Scientist: A tryptophan on a helix sits in the middle of this site, on an adaptor protein from unclassified Nitrospirota. The binder is a nanobody, numbered sequentially.

Target: MPTEITTTGTDTGLDARVIVFNCECHTYQQVIALFCQYIPGMTSSKAFELAWEIDHDGEAVVFAGPLKQAEEIAAKLAGGGLRVAVQ

Starting design: QVQLVESGGGLVQAGGSLRLSCAASGYTSSISRMGWYRQAPGKERELVAGIIESEGLIYYADSVKGRFTISRDNAKNTVYLQMNSLKPEDTAVYYCAAKDSSPFRPTYWGQGTQVTVSS

This is the structural model for those sequences.
């Protein structure tokens, strides 16, 4: 089940964001596979960009949208062993 | 301390070619996950090309696919960016970036090299 999920509640109506943090525990191919499998509309090219951003900048926003959907995506990514937050 | 030194930038006419080089030195173990970014005035820095040699992965931004080629000489720890069919919109400062092979290490950046493509 999820390694780490942090949810910050909001009533603003703004999109929720799924943030993935660098854990140095996955290969690029593993991260790309997880992103493509669980994030709607993800391409392997965009997934590489996100993995690169996480590797080099420490974190990246991988999804923005309705809170329920963001929470579902975050749970699936955390189930794959990634460090994830919903903000 | 790791140092990355870019070379090969300059002024070129549209349709021309340039080859950028980035040599790494000062590392104690190994340098990996090397790539090229560019930043035009008033724009955000963007990843142009990257190479993850341990996984056999090479990435190109859509705007340069088919025109740019990234390669690496592991013996020299040098990464190259061959830029063909250059366009005025390729004008930017190009930066080399690399990671130490160790976990959670910072990204090292070169000083940048100017590429200017005239129409």
């Amino acid at each position: 089940m999820p390694t780490e999920i942090t949810t910050t509640g909001t009533d603003t109506g703004l999109d929720a964001r799924v943030i993935v943090f660098n854990c140095e525990c996955h290969t690029y191919q593993q991260v790309i596979a997880l992103f493509c499998q669980y994030i709607p509309g993800m391409t392997s090219s965009k997934a590489f960009e996100l993995a690169w951003e996480i590797d080099h900048d420490g974190e990246a926003v991988v999804f923005a949208g309705p809170l329920k959907q963001a929470e579902e995506i975050a749970a699936k990514l955390a189930g794959g062993g990634l460090r994830v937050a919903v903000q | 301390q790791v140092q990355l030194v870019e070379s090969g930038g300059g002024l070129v006419q549209a349709g021309g070619s340039l080859r950028l080089s980035c040599a790494a030195s000062g590392y104690t173990s190994s340098i990996s996950r090397m790539g090229w970014y560019r930043q035009a005035p008033g724009k955000e820095r963007e990843l142009v090309a990257g190479i993850i040699e341990s996984e056999g992965l090479i990435y190109y931004a859509d705007s340069v696919k088919g025109r740019f080629t990234i390669s690496r000489d592991n013996a020299k720890n040098t990464v190259y960016l061959q830029m063909n069919s250059l366009k005025p919109e390729d004008t930017a400062v190009y930066y080399c970036a690399a990671k130490d092979s160790s976990p959670f290490r910072p990204t090292y950046w070169g000083q940048g090299t100017q590429v200017t493509v005239s129409s």

Colleague: That is the target's Trp52, which joins Tyr28 and Phe48 in an aromatic patch, with acidic Glu24 and Asp55 nearby. All structures and outcomes here are computed, not measured.

Scientist: Do R33K and I52V improve on the starting design?

Colleague: No, predicted binding declines. Binder Lys33 keeps arginine's salt bridge to target Asp55, and the smaller Val52 still meets the aromatic patch. However, binder Tyr37 stops packing against target Trp52, and binder Lys99 loses its hydrogen bond to the target's backbone.

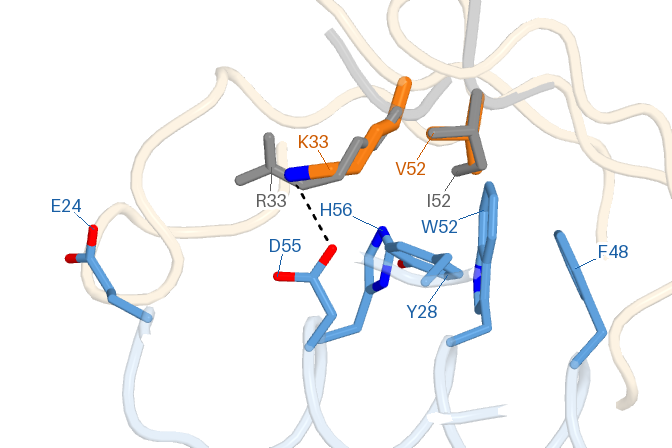
R33K and I52V near target Tyr28, Trp52 and Asp55, with old side chains gray, new ones orange and target residues blue. In every panel, a dashed line is a polar contact in that particular model; the text counts only contacts that most of the models share.

Scientist: What happens to affinity with G35V and K99Y?

Colleague: Predicted affinity falls sharply, and no reliable pose emerges. Binder Gly35 grazes target Trp52, while binder Lys99 lies against target Asp55 and His56. Valine may crowd the tryptophan, and tyrosine removes a positive charge beside an acid.

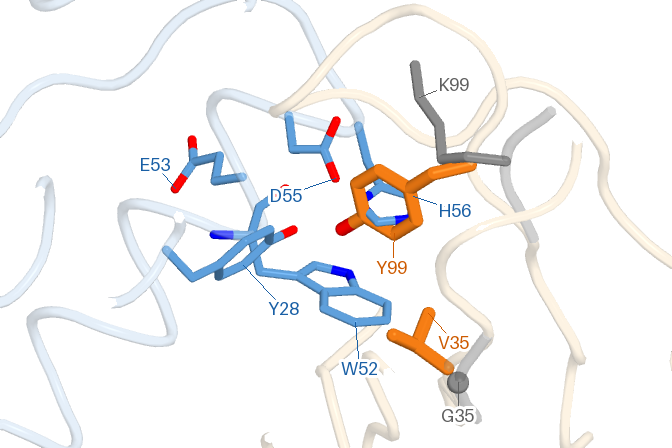
G35V and K99Y overlaid on the earlier pose, near target Trp52, Asp55 and His56.

Scientist: Are I52V and Y59N better, worse or equivalent?

Colleague: Better, as modelled, so this becomes the incumbent. Binder Asn59 trades tyrosine's hydrogen bond to target Glu49 for one to Ser45, still touching Phe48. Binder Val52 keeps its aromatic neighbors, and Arg33 gains contact with target Trp52. Since I52V appears in both steps, R33K may explain the earlier decline.

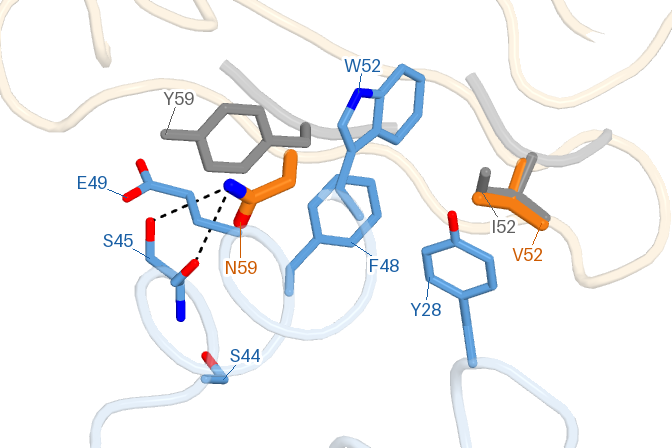
Y59N and I52V near target Ser45, Phe48, Glu49 and Trp52.

Scientist: Do G50E and L57I compromise binding?

Colleague: Yes, severely in the prediction, leaving the pose uncertain. Binder Gly50 skims target Phe48 and Trp52, probably a poor place for a bulky acid. Isoleucine's branching could also disturb binder Leu57's fit against target Tyr28 and Gln29.

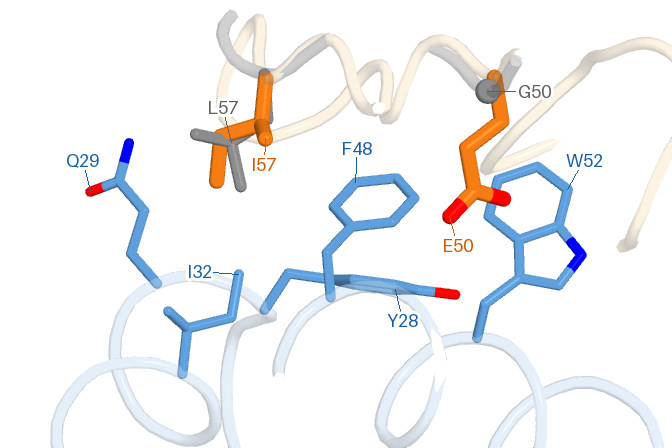
G50E and L57I overlaid on the earlier pose, near target Tyr28, Gln29, Phe48 and Trp52.

Scientist: Do M34H and S54D improve on the incumbent?

Colleague: Yes, predicted binding improves, and both carry forward. Binder residue 34 only brushes target Trp52 either way, and residue 54 makes no lasting contact. Binder Arg33 picks up target His56 while other contacts lapse, so the contacts don't explain the gain.

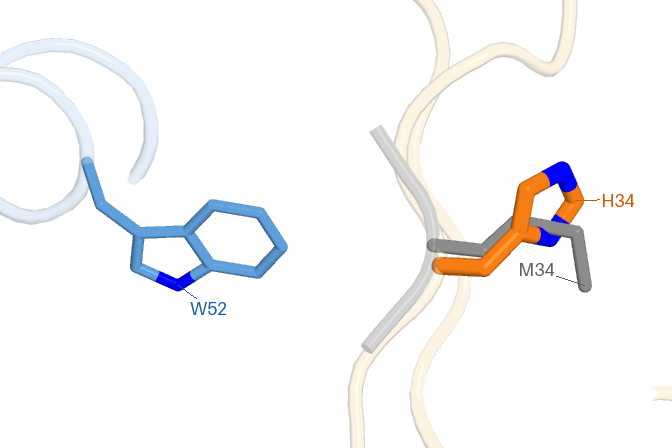
M34H beside target Trp52.

Scientist: What do G35I and E55P do to affinity?

Colleague: Expected affinity plunges, with no dependable pose. Binder Glu55 hydrogen-bonds to the backbone of target Tyr28 and Gln29, and its own backbone bonds to Gln29. Proline can donate no backbone hydrogen bond and has no polar side chain. Isoleucine may also crowd target Trp52.

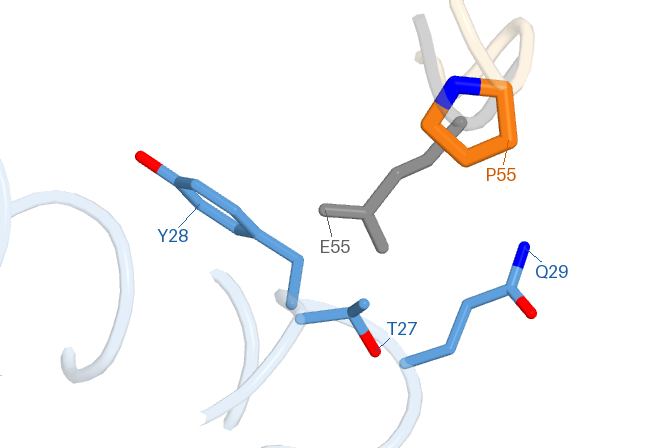
E55P overlaid on the earlier pose, near target Thr27, Tyr28 and Gln29.

Scientist: How do you rate I51P with N59L?

Colleague: A far worse binder by prediction, without a trustworthy pose. Leucine cannot reproduce binder Asn59's hydrogen bond to target Ser45. Binder Ile51 hardly reaches target Trp52, but proline there could distort the strand leading into the CDR2 loop.

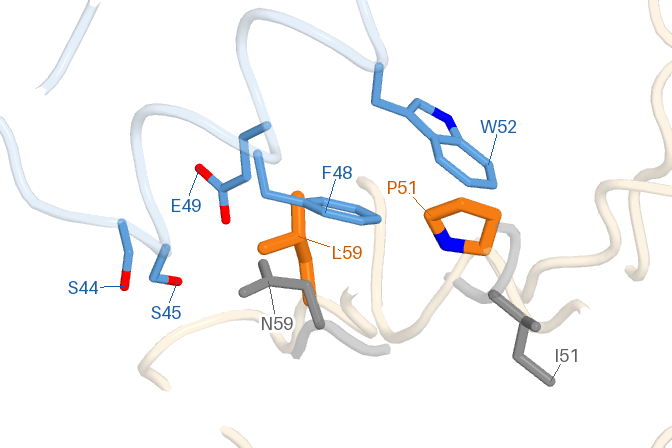
I51P and N59L overlaid on the earlier pose, near target Ser45, Phe48 and Trp52.

Scientist: Do V52A and N59P cost anything?

Colleague: Yes, predicted binding suffers badly, and the pose is unresolved. Alanine offers the target's aromatic patch less surface than binder Val52, while proline removes the side chain that bonds to target Ser45.

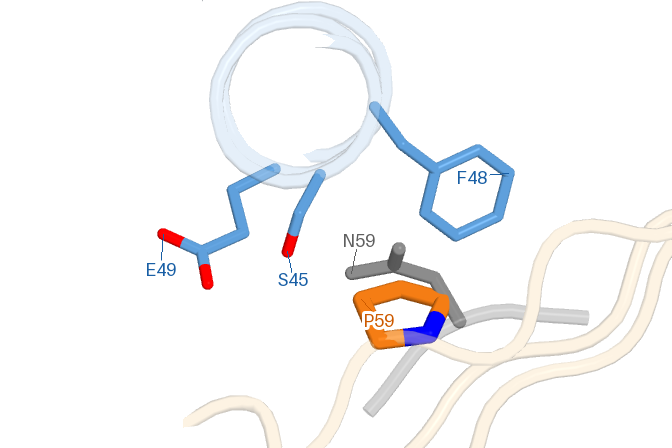
N59P near target Ser45, Phe48 and Glu49.

Scientist: Does N59P with S102Y improve on the incumbent?

Colleague: No, modelled binding drops steeply, again with no credible pose. Binder Ser102 only skirts target Glu24, where tyrosine adds bulk. Proline at binder position 59 is the shared suspect, though it is never tested alone.

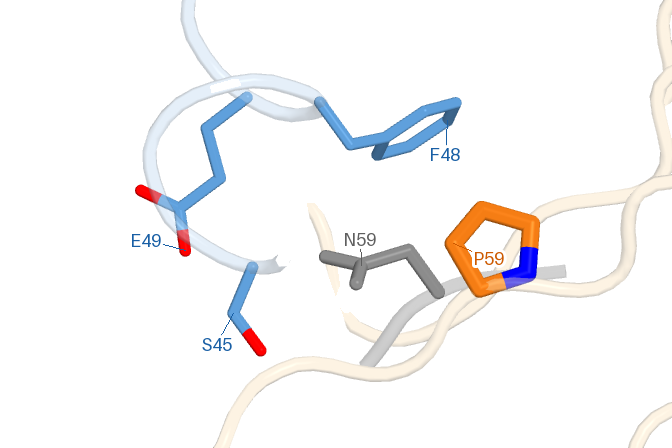
N59P beside target Ser45, Phe48 and Glu49.

Scientist: Where does affinity go with I51W and P103R?

Colleague: Predicted affinity rises, giving a new incumbent. Binder Pro103 only rests against target Glu24. Arg103 forms a salt bridge with target Asp55, packs against Tyr28, and hydrogen-bonds to the backbone of Cys23 and His26. Its own backbone bonds to target Asn22 and Glu24. Binder Trp51 has only glancing contact, so arginine is the likelier cause, though the swaps come together.

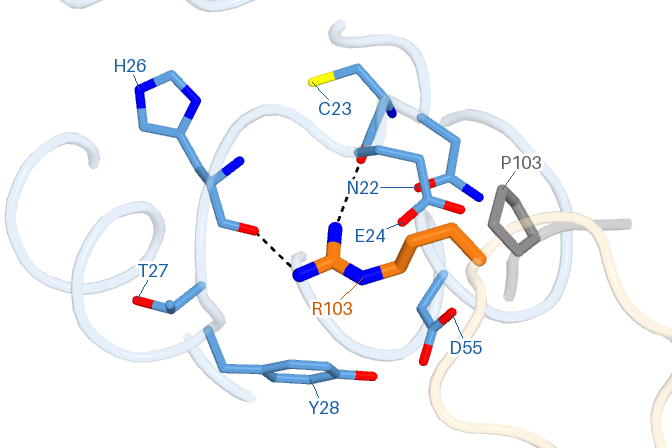
P103R among target Asn22, Cys23, Glu24, His26, Tyr28 and Asp55.

Scientist: Are S101T and F104D better, worse or equivalent?

Colleague: Equivalent, as computed, so the incumbent stays. Binder residue 101 has no stable contact either way. Asp104 gives up phenylalanine's packing against target Asn22 and Glu24 and puts like charges close together. The contacts don't reveal why that is tolerated.

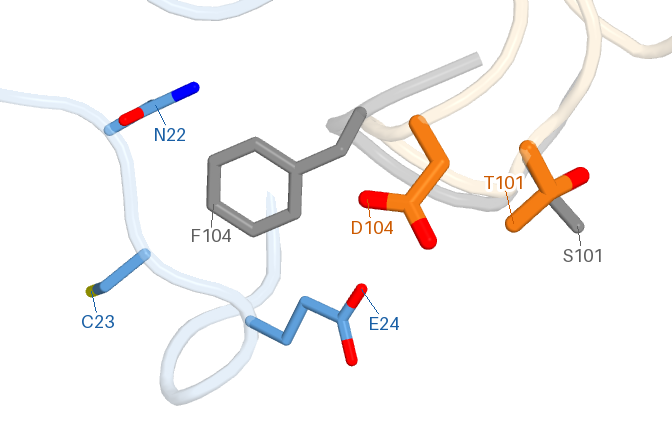
F104D and S101T near target Asn22, Cys23 and Glu24.

Scientist: Do G35P and R103S compromise binding?

Colleague: Yes, heavily, in the prediction. Binder Ser103 keeps none of arginine's contacts. Binder Pro35 now packs against target Trp52, but the backbone of binder Glu55 loses its bond to target Gln29, and binder Thr107 leaves target His56. Either swap could be responsible.

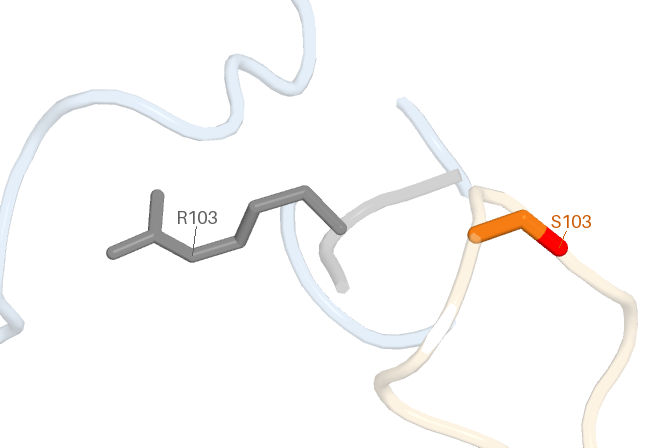
R103S with the old binder overlaid on the new pose, and no target residue close enough to draw.

Scientist: Do S102G and T107I improve on the incumbent?

Colleague: No, predicted binding is on a par. Glycine drops the hydrogen bond that binder Ser102 now makes to target Glu24, while binder Ile107 meets target His56 as threonine does. Binder Arg103 loses its salt bridge and bonds to the target's backbone, perhaps offset by binder Lys65 bonding to target Ser45.

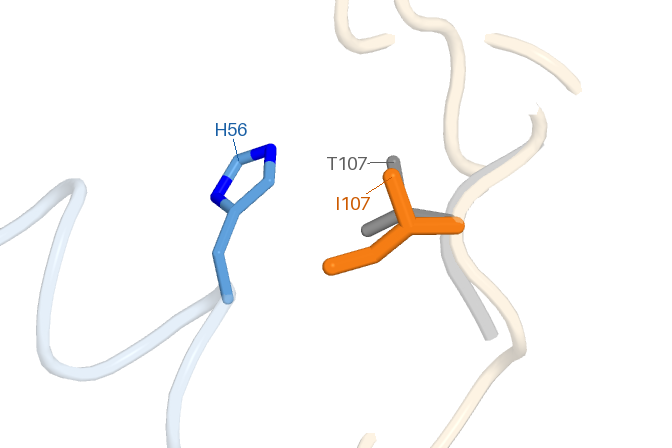
T107I beside target His56.

Scientist: What happens to affinity with E53T and T107I?

Colleague: Modelled affinity holds steady, so neither is kept. Binder residue 53 makes no persistent contact, and the same Lys65 bond appears as Arg103 lets go of the target's backbone. Packing against target His56 seems possible without threonine's hydroxyl.

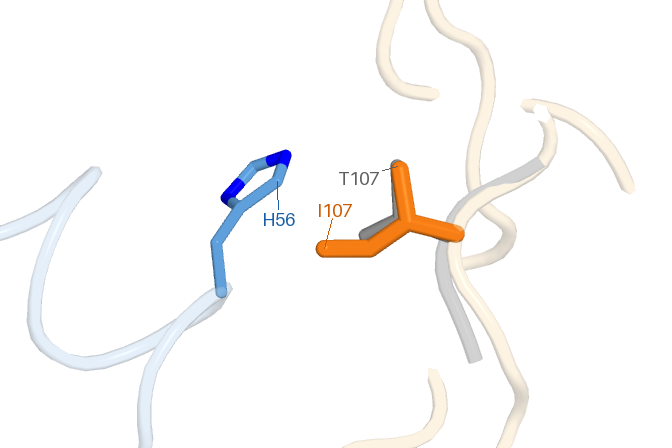
T107I next to target His56.

Scientist: What is the verdict on G50D and K99R?

Colleague: A much worse predicted binder, with no convincing pose. Arginine keeps the charge that binder Lys99 now pairs with target Asp55, though it is bulkier. Aspartate at binder position 50 again puts an acid against target Phe48 and Trp52, making it the likelier problem.

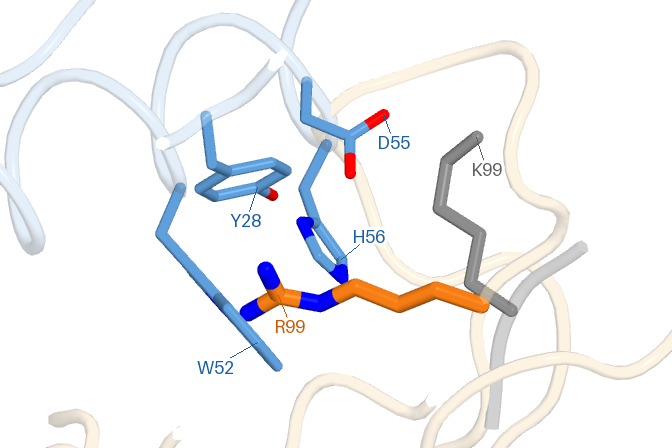
K99R overlaid on the earlier pose, near target Trp52, Asp55 and His56.

Scientist: Do L57F and S102D compromise binding?

Colleague: Yes, the prediction is weaker. Binder Phe57 retains leucine's contacts with target Tyr28, Gln29 and Phe48, but binder Asp102 replaces a hydrogen bond to target Glu24 with likely repulsion. Binder Lys99 and Arg103 both lose their salt bridges to target Asp55.

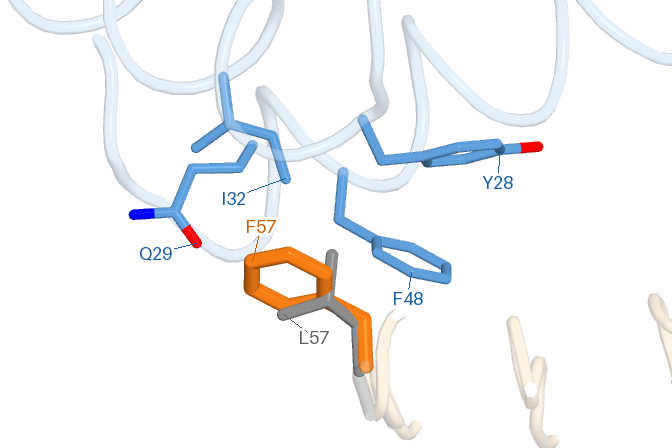
L57F near target Tyr28, Gln29, Ile32 and Phe48.

Scientist: Which design comes out best?

Colleague: The one carrying M34H, I51W, I52V, S54D, Y59N and P103R. It is predicted to bind far better than the start, with a confidently modelled interface.

Final design: QVQLVESGGGLVQAGGSLRLSCAASGYTSSISRHGWYRQAPGKERELVAGWVEDEGLINYADSVKGRFTISRDNAKNTVYLQMNSLKPEDTAVYYCAAKDSSRFRPTYWGQGTQVTVSS

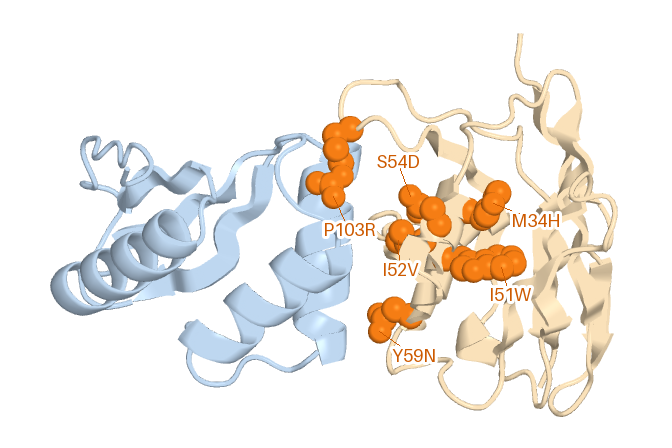
The final complex, with the target pale blue, the binder pale orange and changed side chains as orange spheres.

Scientist: So what does this target want from a binder?

Colleague: The predictions favor hydrophobic binder residues, Leu47, Val52 and Leu57, across the target's aromatic patch, with binder Tyr37 hydrogen-bonding to target Trp52. They favor positive charge around target Asp55, from binder Arg33, Lys99 and Arg103, the last also reaching the target's Asn22 to His26 loop. At the edges, binder Glu55 and Asn59 supply hydrogen bonds around target Gln29 and to Ser45.

Binder positions 53, 101, 104 and 107 appear tolerant. Swaps all come in pairs, so blame is inferred, but the predictions argue against replacing binder Gly35, putting acids at binder positions 50 or 102, or placing proline at 51, 55 or 59.